Nanobody against an ascorbate PTS EIIA protein: going through the mutants one by one

Target, the ascorbate-specific PTS system EIIA component from Eubacteriales (possibly one domain of it): MLFKDIVDAKRCAFFNDAADWRDAIRKSCIPLKKTGCATADYEERIIQCVEEFGPYIVIVPGLAIPHSTKGSPGVTQTAIAFTKFEKPVSFDPADREKDATLFFTLAAVDDEKHLENMRQLFTILSDGQILEQLSHVKSEDDLLELDKALSRMPFV
Starting binder, a nanobody (VHH): QVQLVESVGGLVQPGDSLRLSCAASGPDFILKAMAWFRQVPGKEREFVSHINVLGGAKYADSVEGRFTISRDSAKRTVYLQMNTLAPEDTAAYYCAAVDWSPPYGGRPEFYDSWGQGTLVTVSS

A model of the two together, with the target as the first chain:
């Protein structure tokens, strides 16, 4: 399912930390750059959006979904990447609820595939047990084990 | 195209509580961020609260600590629990929806689906 597809496509990465939230966004785009889905133009656009609008990409404490609100420069394929940091990345030093360790980076050129990817992603992430298990993932093998559990989930 | 229907509001006394609900129909509720706005006649719509697709919430300063927004994906419903109501909370309350991640959730122009509104009156 989703996590196996990410691992098979080589769209995941694991780091100990990031220097700051800008570094975290750039690192979260590495799997997209390595697989030819996006260029550095995209990560710079995401950074510009966060500078302008604040950390809208932090969806709930612990989880960020890097994406642009102002176009997708350098994106050539619709894809999801997963990046995990062992140490929390701070997006707002005054607000620990804006810390994140789990990053799902979205790139889109095909609206239908992008909507399907988002439906899968948000169905999965709405399960608090899955988010808890993701917080313990340290490797591709861990992510593949979690993917096996998804085959038993009801779809909404 | 999401269609939104608010519950019946009401007339309450200062200090009372009231819960509003907003039932959503149409595709992709899981992909919608939801909000409540309110409007007093002669004034512009005022942001009340926002809830994103995973339950992250924001509140206007005037209601934070008193109001709670929540969502139930199985029932396709958003709720606004309003506690410690005061006369200044008297307004028409509107449910609104938008695609999952607006850059800033406090502006009415970001929302593309709206309910008909429901009146809440707090007696003085």

The site first. On the target, it combines a helical face (Phe53, Leu115, Met118, Arg119, Phe122, Thr123, Leu125, Ser126) with loop residues (Tyr56, Ile59, Val60, Leu63, Ile65, His67, Thr69, Lys98) and Leu106 from a strand. That makes it mostly greasy, with a positive charge at Arg119 and a polar spot at His67. EIIA proteins of this kind relay phosphate during bacterial sugar uptake.

The starting nanobody uses all three CDRs. In CDR1, Asp28 forms a salt bridge with target Arg119, while Ile30 and Leu31 sit against the Phe122 region. In CDR2, Asn52 hydrogen-bonds to the backbone of target Ile59, and Val53 and Leu54 cover Phe122 and its neighbours. In CDR3, Trp100 reaches into a pocket lined by Ile65, His67, Leu106, Met118 and Phe122, Ser101 hydrogen-bonds to His67, and Pro103 rests on Phe53 and Thr69.

Both the structures and the verdicts here are computed: each mutant is judged from a predicted complex and how well its interface scores, not from a binding experiment. Each one is built on the current lead, meaning the best design up to that point.

1. The first mutant carries Trp100 to Thr, in the middle of CDR3. The short version: likely much worse binding, so the starting design stays the current lead. Trp100 touches five target residues, and Thr100 keeps only Met118. Nearby, binder Tyr104 picks up a contact with target Pro55. The probable reason is size: Thr is far too small to fill the space a Trp side chain occupies.

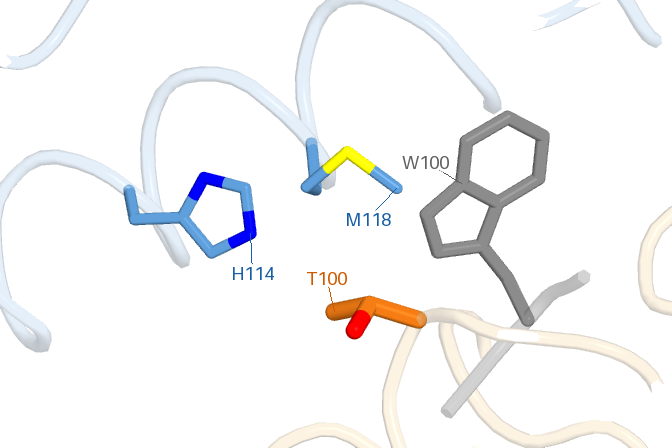
Trp100 to Thr, with the old binder laid onto the new pose, near target His114 and Met118; the old side chain is gray, the new one orange and the target's residues blue. In every panel, a dashed line is a polar contact in that particular model; the text follows the consensus of the predictions, so the two can differ.

2. Next is Asn52 to Ala in CDR2. The mutant's affinity probably sinks far below that of the current lead, and the mutation is dropped. Asn52 makes a side-chain hydrogen bond to the backbone of target Ile59. Ala has no polar group to replace it, which plausibly explains the drop. The prediction doesn't settle on a reliable arrangement for this mutant, so there are no new contacts to read.

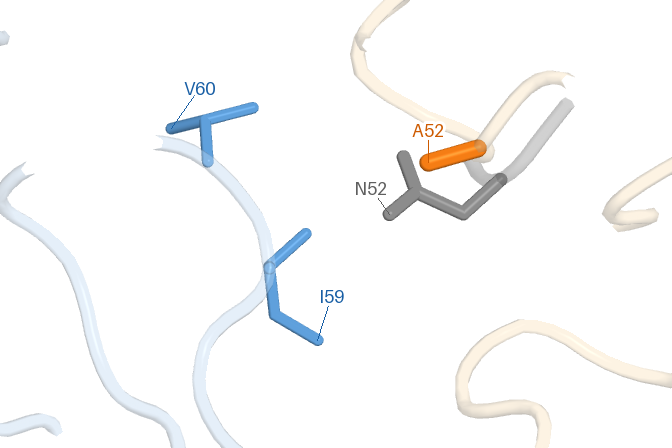
Asn52 to Ala, near target Ile59 and Val60.

3. This mutant has Val98 to Gly, at the start of CDR3. Its predicted binding outperforms the current lead, so Gly98 is carried forward. Neither Val98 nor Gly98 has a steady contact with the target. What changes is further along the loop: binder Tyr104 now hydrogen-bonds to the backbone of target Glu52 and sits against Phe53. Gly is the most flexible residue, so it may let CDR3 settle differently, but that is an inference.

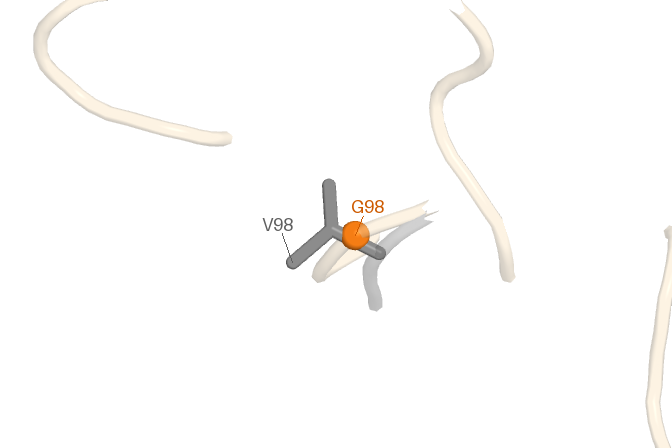
Val98 to Gly; no target residue is close enough to be drawn.

4. Now Gly56 to Tyr, at the edge of CDR2. The mutant is predicted to keep the affinity of the current lead, and Gly56 stays. Gly56 has only marginal contact with target Ile59 and Val60. Tyr56 of the binder adds plenty on paper: packing against Val60 and Pro61, and a hydrogen bond to Glu97. Binder Leu54 also shifts, gaining Val60 and losing Ser126. The contacts alone don't explain why these additions bring no net gain.

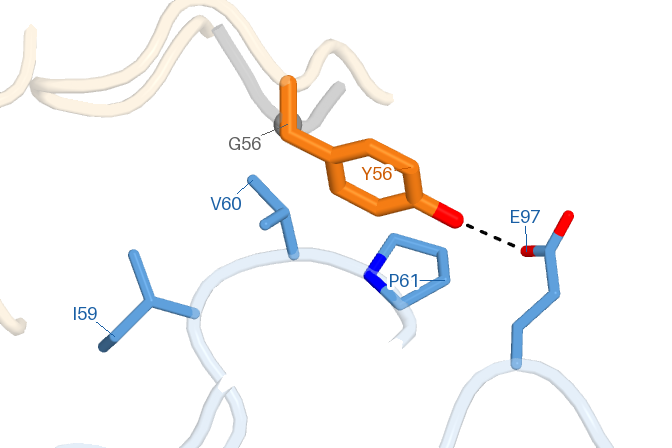
Gly56 to Tyr, near target Ile59, Val60, Pro61 and Glu97.

5. Here the mutation is Tyr104 to Gln, in CDR3. It is predicted to strengthen binding to the target, and Gln104 joins Gly98 in the current lead. Tyr104 has its hydrogen bond to the backbone of Glu52 and its packing on Phe53. Gln104 keeps only the Phe53 contact. So the prediction improves while a hydrogen bond disappears, and the contact list offers no clear reason.

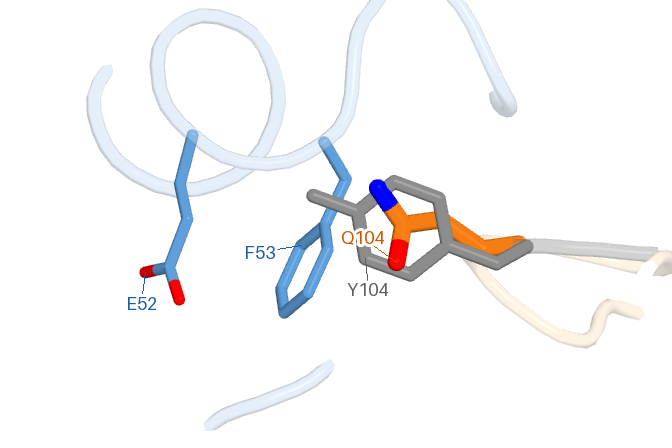
Tyr104 to Gln, near target Glu52 and Phe53.

6. This mutant combines three mutations: Ile30 to Met in CDR1, and Ser101 to Asn and Phe110 to Tyr in CDR3. The short version: likely better binding, and all three are carried forward. Met30 keeps the Phe122 and Thr123 contacts of Ile30 and adds Arg119. Asn101 keeps the hydrogen bond to His67, packs against that residue, and adds a hydrogen bond to the backbone of target Tyr56. Position 110 only grazes Phe53 before and after. Asn's larger polar side chain plausibly helps it reach two partners, but the mutations came together, so none can claim the gain.

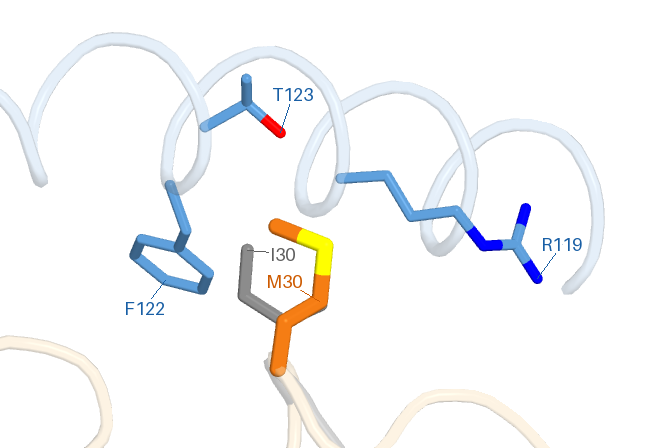
Ile30 to Met, near target Arg119, Phe122 and Thr123.

7. Back to CDR2 with Gly56 to Phe. The mutant's affinity probably stays level with the current lead, which keeps its Gly. Phe56 packs against target Val60 and Pro61, and binder Leu54 gains Val60, much as with Tyr at this position but without the hydrogen bond to Glu97. Two aromatic residues thus give the same flat result, so extra ring contact at this edge seems to be worth little.

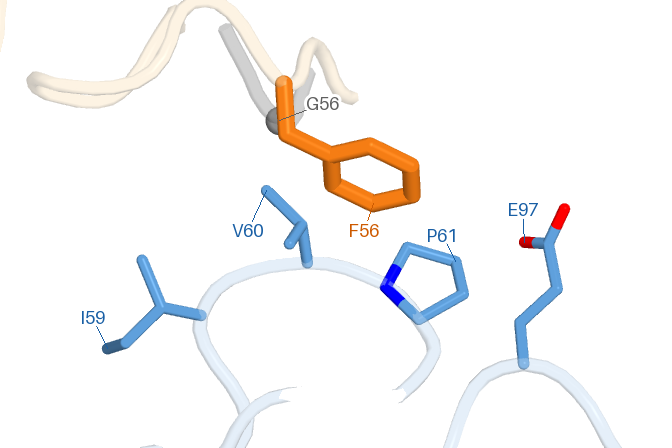
Gly56 to Phe, near target Ile59, Val60, Pro61 and Glu97.

8. Three mutations again: Asp28 to Tyr in CDR1, with Asn101 to Gly and Tyr110 to His in CDR3. The mutant's predicted binding underperforms the current lead by a wide margin, and all three are dropped. Asp28 holds the salt bridge to target Arg119, and Asn101 holds the hydrogen bonds to His67 and the Tyr56 backbone. Neutral Tyr can't replace the charge pairing, and Gly has no side chain to bond with. Either loss could matter. The modelled arrangement is unreliable, and the shares can't be separated.

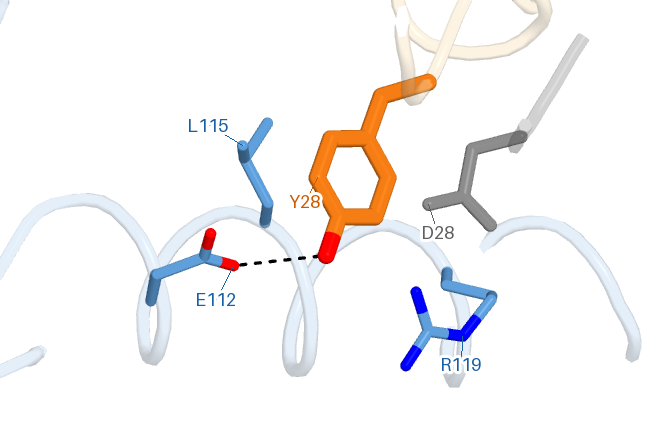
Asp28 to Tyr, near target Glu112, Leu115 and Arg119.

9. A single mutation in CDR3: Tyr110 to Met. The mutant is expected to keep the affinity of the current lead, and Tyr110 stays. Tyr110 only just reaches target Phe53, and Met110 has no steady contact at all. With so little contact to lose, a flat result is unsurprising.

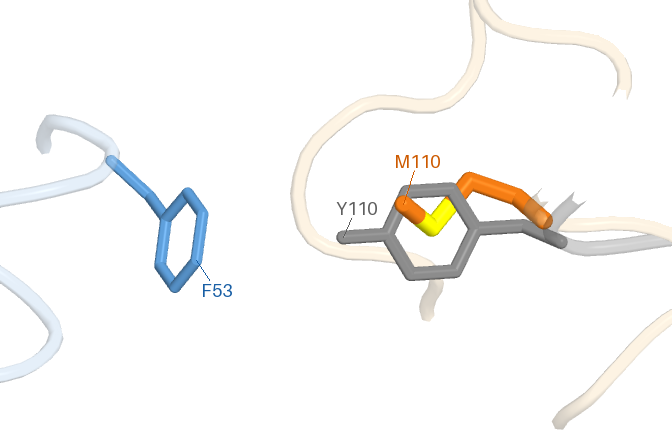
Tyr110 to Met, near target Phe53.

10. This mutant takes Met30 to Gln and Leu31 to Phe in CDR1, plus Gln104 to Leu in CDR3. Together they are predicted to weaken binding strongly, and none is kept. Gln30 loses all of Met30's contacts with Arg119, Phe122 and Thr123. Phe31 and Leu104 touch the same target residues as their predecessors. Elsewhere, Asn101 loses its hydrogen bond to His67, while Trp100 gains one to His114. Polar Gln is a plausible misfit beside Phe122, though the three mutations aren't tested apart.

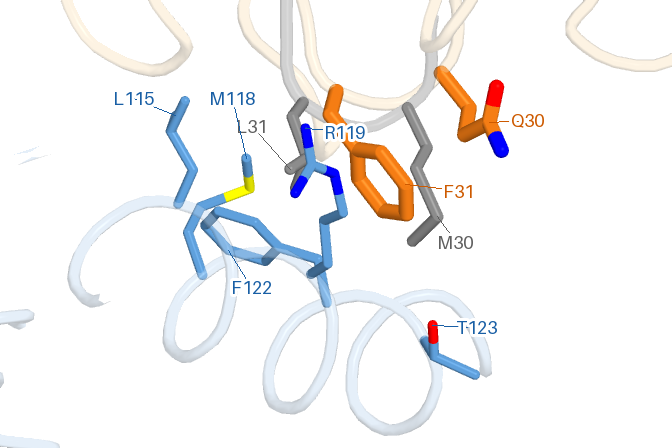
Leu31 to Phe and Met30 to Gln, near target Leu115, Met118, Arg119, Phe122 and Thr123.

11. In CDR2, Val53 to Met. The short version: likely much worse binding, so Val53 stays. Met53 still packs against target Phe122, just as Val53 does. The changes are around it: Met30 loses Arg119, and Asn101 loses its hydrogen bond to His67 while gaining contact with Ile59. The longer Met may crowd a tight spot and disturb its neighbours.

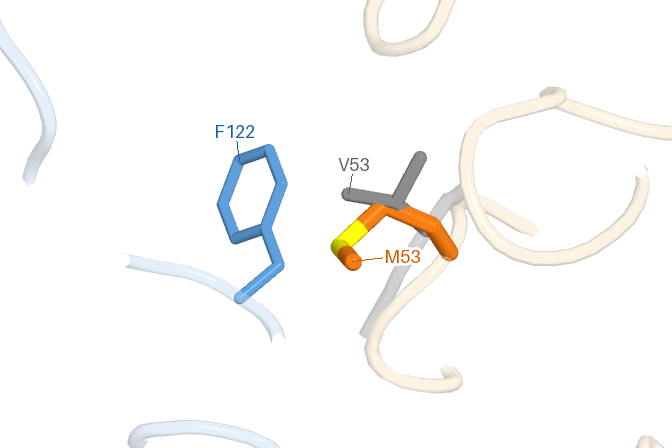
Val53 to Met, near target Phe122.

12. Another triple: Asn52 to Asp in CDR2, with Trp100 to Phe and Pro103 to Arg in CDR3. The mutant's affinity probably sinks far below the current lead, and all three are dropped. In the lead, Asn52 bonds to the Ile59 backbone, Trp100 fills its pocket and now also touches Ile59, and Pro103 packs on Phe53, Tyr56 and Thr69. Every one of those roles is altered at once, and no dependable pose comes out, so the blame can't be divided. Phe's smaller ring system is one plausible contributor.

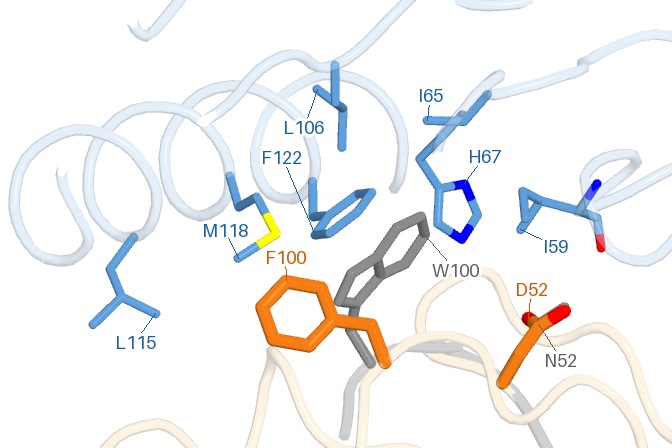
Trp100 to Phe and Asn52 to Asp, the variant laid onto the earlier design's pose, near target Ile59, Ile65, His67, Leu106, Leu115, Met118 and Phe122.

13. Asp28 to Ser and Leu31 to Asp in CDR1 come with Gly56 to Asn in CDR2. The mutant's predicted binding falls well short of the current lead, which stays unchanged. Ser28 lacks the charge that pairs with target Arg119, and Asp31 puts a charge where Leu31 packs on Met118, Arg119 and Phe122. Those are the likelier troublemakers, since Gly56 has little contact to lose. Again, the pose is too uncertain to show what replaces them.

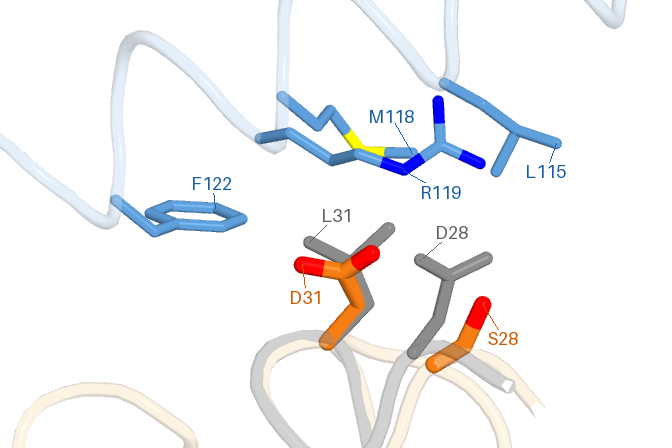
Leu31 to Asp and Asp28 to Ser, the variant laid onto the earlier design's pose, near target Leu115, Met118, Arg119 and Phe122.

14. Gln104 to Asn shortens a CDR3 side chain by one carbon. The mutant is expected to hold the affinity of the current lead, and Gln104 stays. Gln104 packs on target Phe53, while the shorter Asn104 has no steady contact. That contact therefore appears to contribute little.

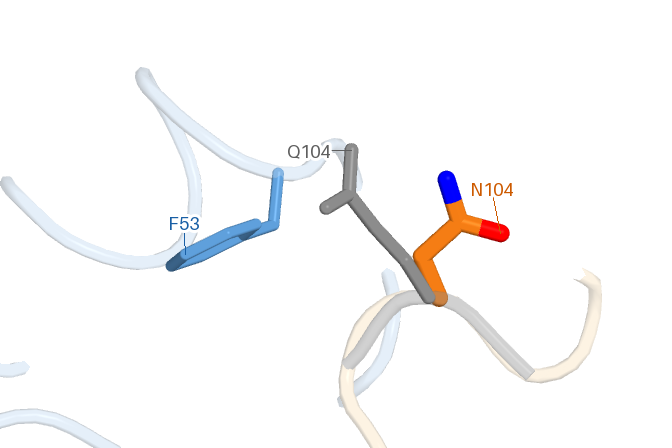
Gln104 to Asn, near target Phe53.

15. Trp100 to Tyr swaps one aromatic for another in CDR3. It is predicted to weaken binding strongly, and Trp100 stays. Tyr100 keeps Ile59, Ile65, His67, Met118 and Phe122, and even adds a hydrogen bond to His67, but it loses Leu106. Pro103 also loses Thr69, and Gln104 loses Phe53. Tyr's smaller aromatic surface probably fills the pocket less well, and the new hydrogen bond doesn't make up for it.

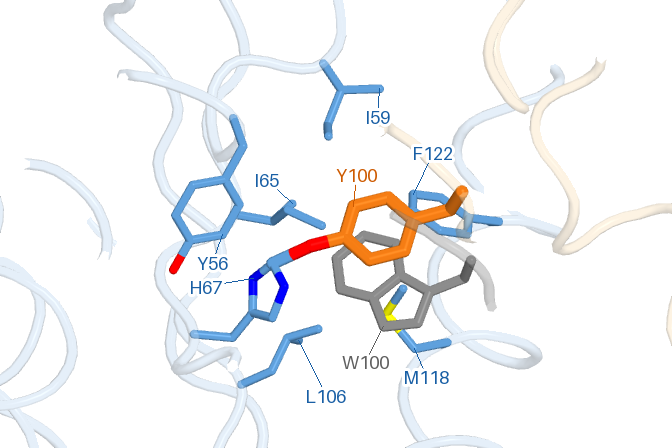
Trp100 to Tyr, near target Tyr56, Ile59, Ile65, His67, Leu106, Met118 and Phe122.

16. The same position again, now Trp100 to Met. The short version: likely much worse binding, and the mutation is dropped. Met100 keeps His67, Met118 and Phe122 but loses Ile59, Ile65 and Leu106. The whole pose shifts, and the Asp28 salt bridge to Arg119 goes with it. New contacts from Asp99 to His67 and from Leu31 to Leu115 don't compensate. Met is greasy but narrower than Trp and not aromatic, which probably leaves the pocket underfilled.

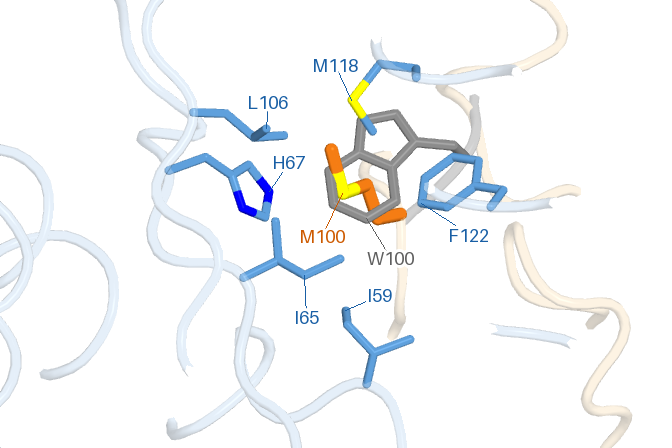
Trp100 to Met, near target Ile59, Ile65, His67, Leu106, Met118 and Phe122.

17. The last mutant has Leu31 to His in CDR1, with Val53 to Ser and Gly56 to Arg in CDR2. Its affinity probably sinks far below the current lead, and none of the three is kept. Leu31 and Val53 both pack on target Phe122, and both become more polar here, which plausibly suits that greasy surface badly. The pose is unreliable and the mutations are not separated, so this remains a guess.

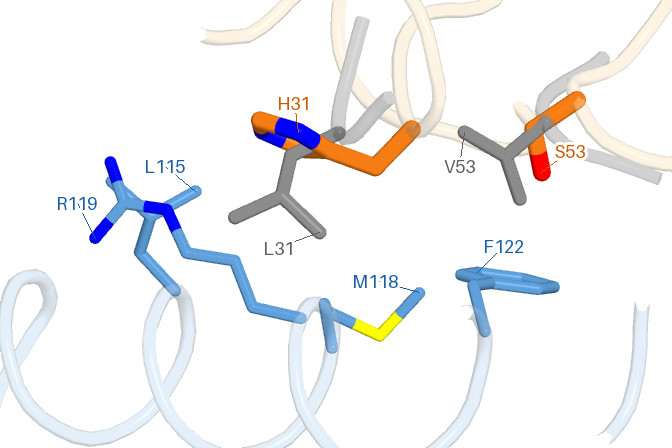
Leu31 to His and Val53 to Ser, near target Leu115, Met118, Arg119 and Phe122.

The overall best is therefore the lead from mutant 6, the starting nanobody plus Val98 to Gly, Tyr104 to Gln, Ile30 to Met, Ser101 to Asn and Phe110 to Tyr. It is predicted to bind far better than the start, with a confident modelled interface.

Final design: QVQLVESVGGLVQPGDSLRLSCAASGPDFMLKAMAWFRQVPGKEREFVSHINVLGGAKYADSVEGRFTISRDSAKRTVYLQMNTLAPEDTAAYYCAAGDWNPPQGGRPEYYDSWGQGTLVTVSS

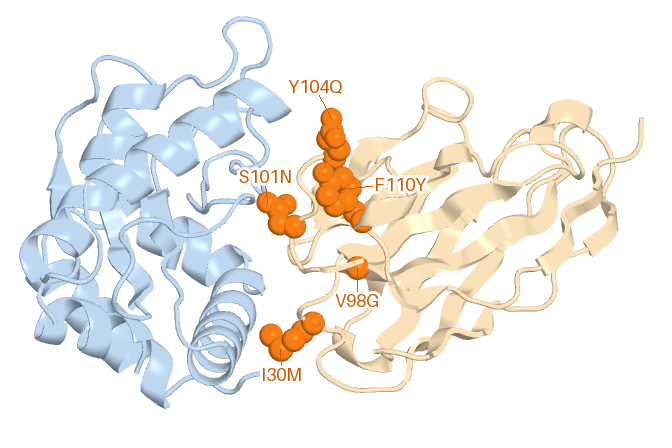
The whole final complex, target pale blue and binder pale orange, with the side chains that differ from the start as orange spheres.

So what does this target want from a binder? The predictions favor a large aromatic at position 100, specifically Trp: Thr, Tyr and Met each cost a lot there, and Phe fails in company. They favor Asn at 52, where removing the polar side chain is costly by itself. Val at 53 looks best left alone, since even greasy Met hurts. Around Phe122, greasy side chains at 30 and 31 look right, and polar or charged ones there appear only in losing combinations. An acid at 28 to pair with Arg119, and Asn at 101 to bond near His67, are sensible choices, but neither is tested by itself. Positions 56, 104 and 110 are more forgiving: several single swaps there change little, and Gln at 104 is favored over Tyr. The main things to avoid are shrinking Trp100, giving up the Asn52 hydrogen bond, and counting on extra contacts at the rim to improve binding.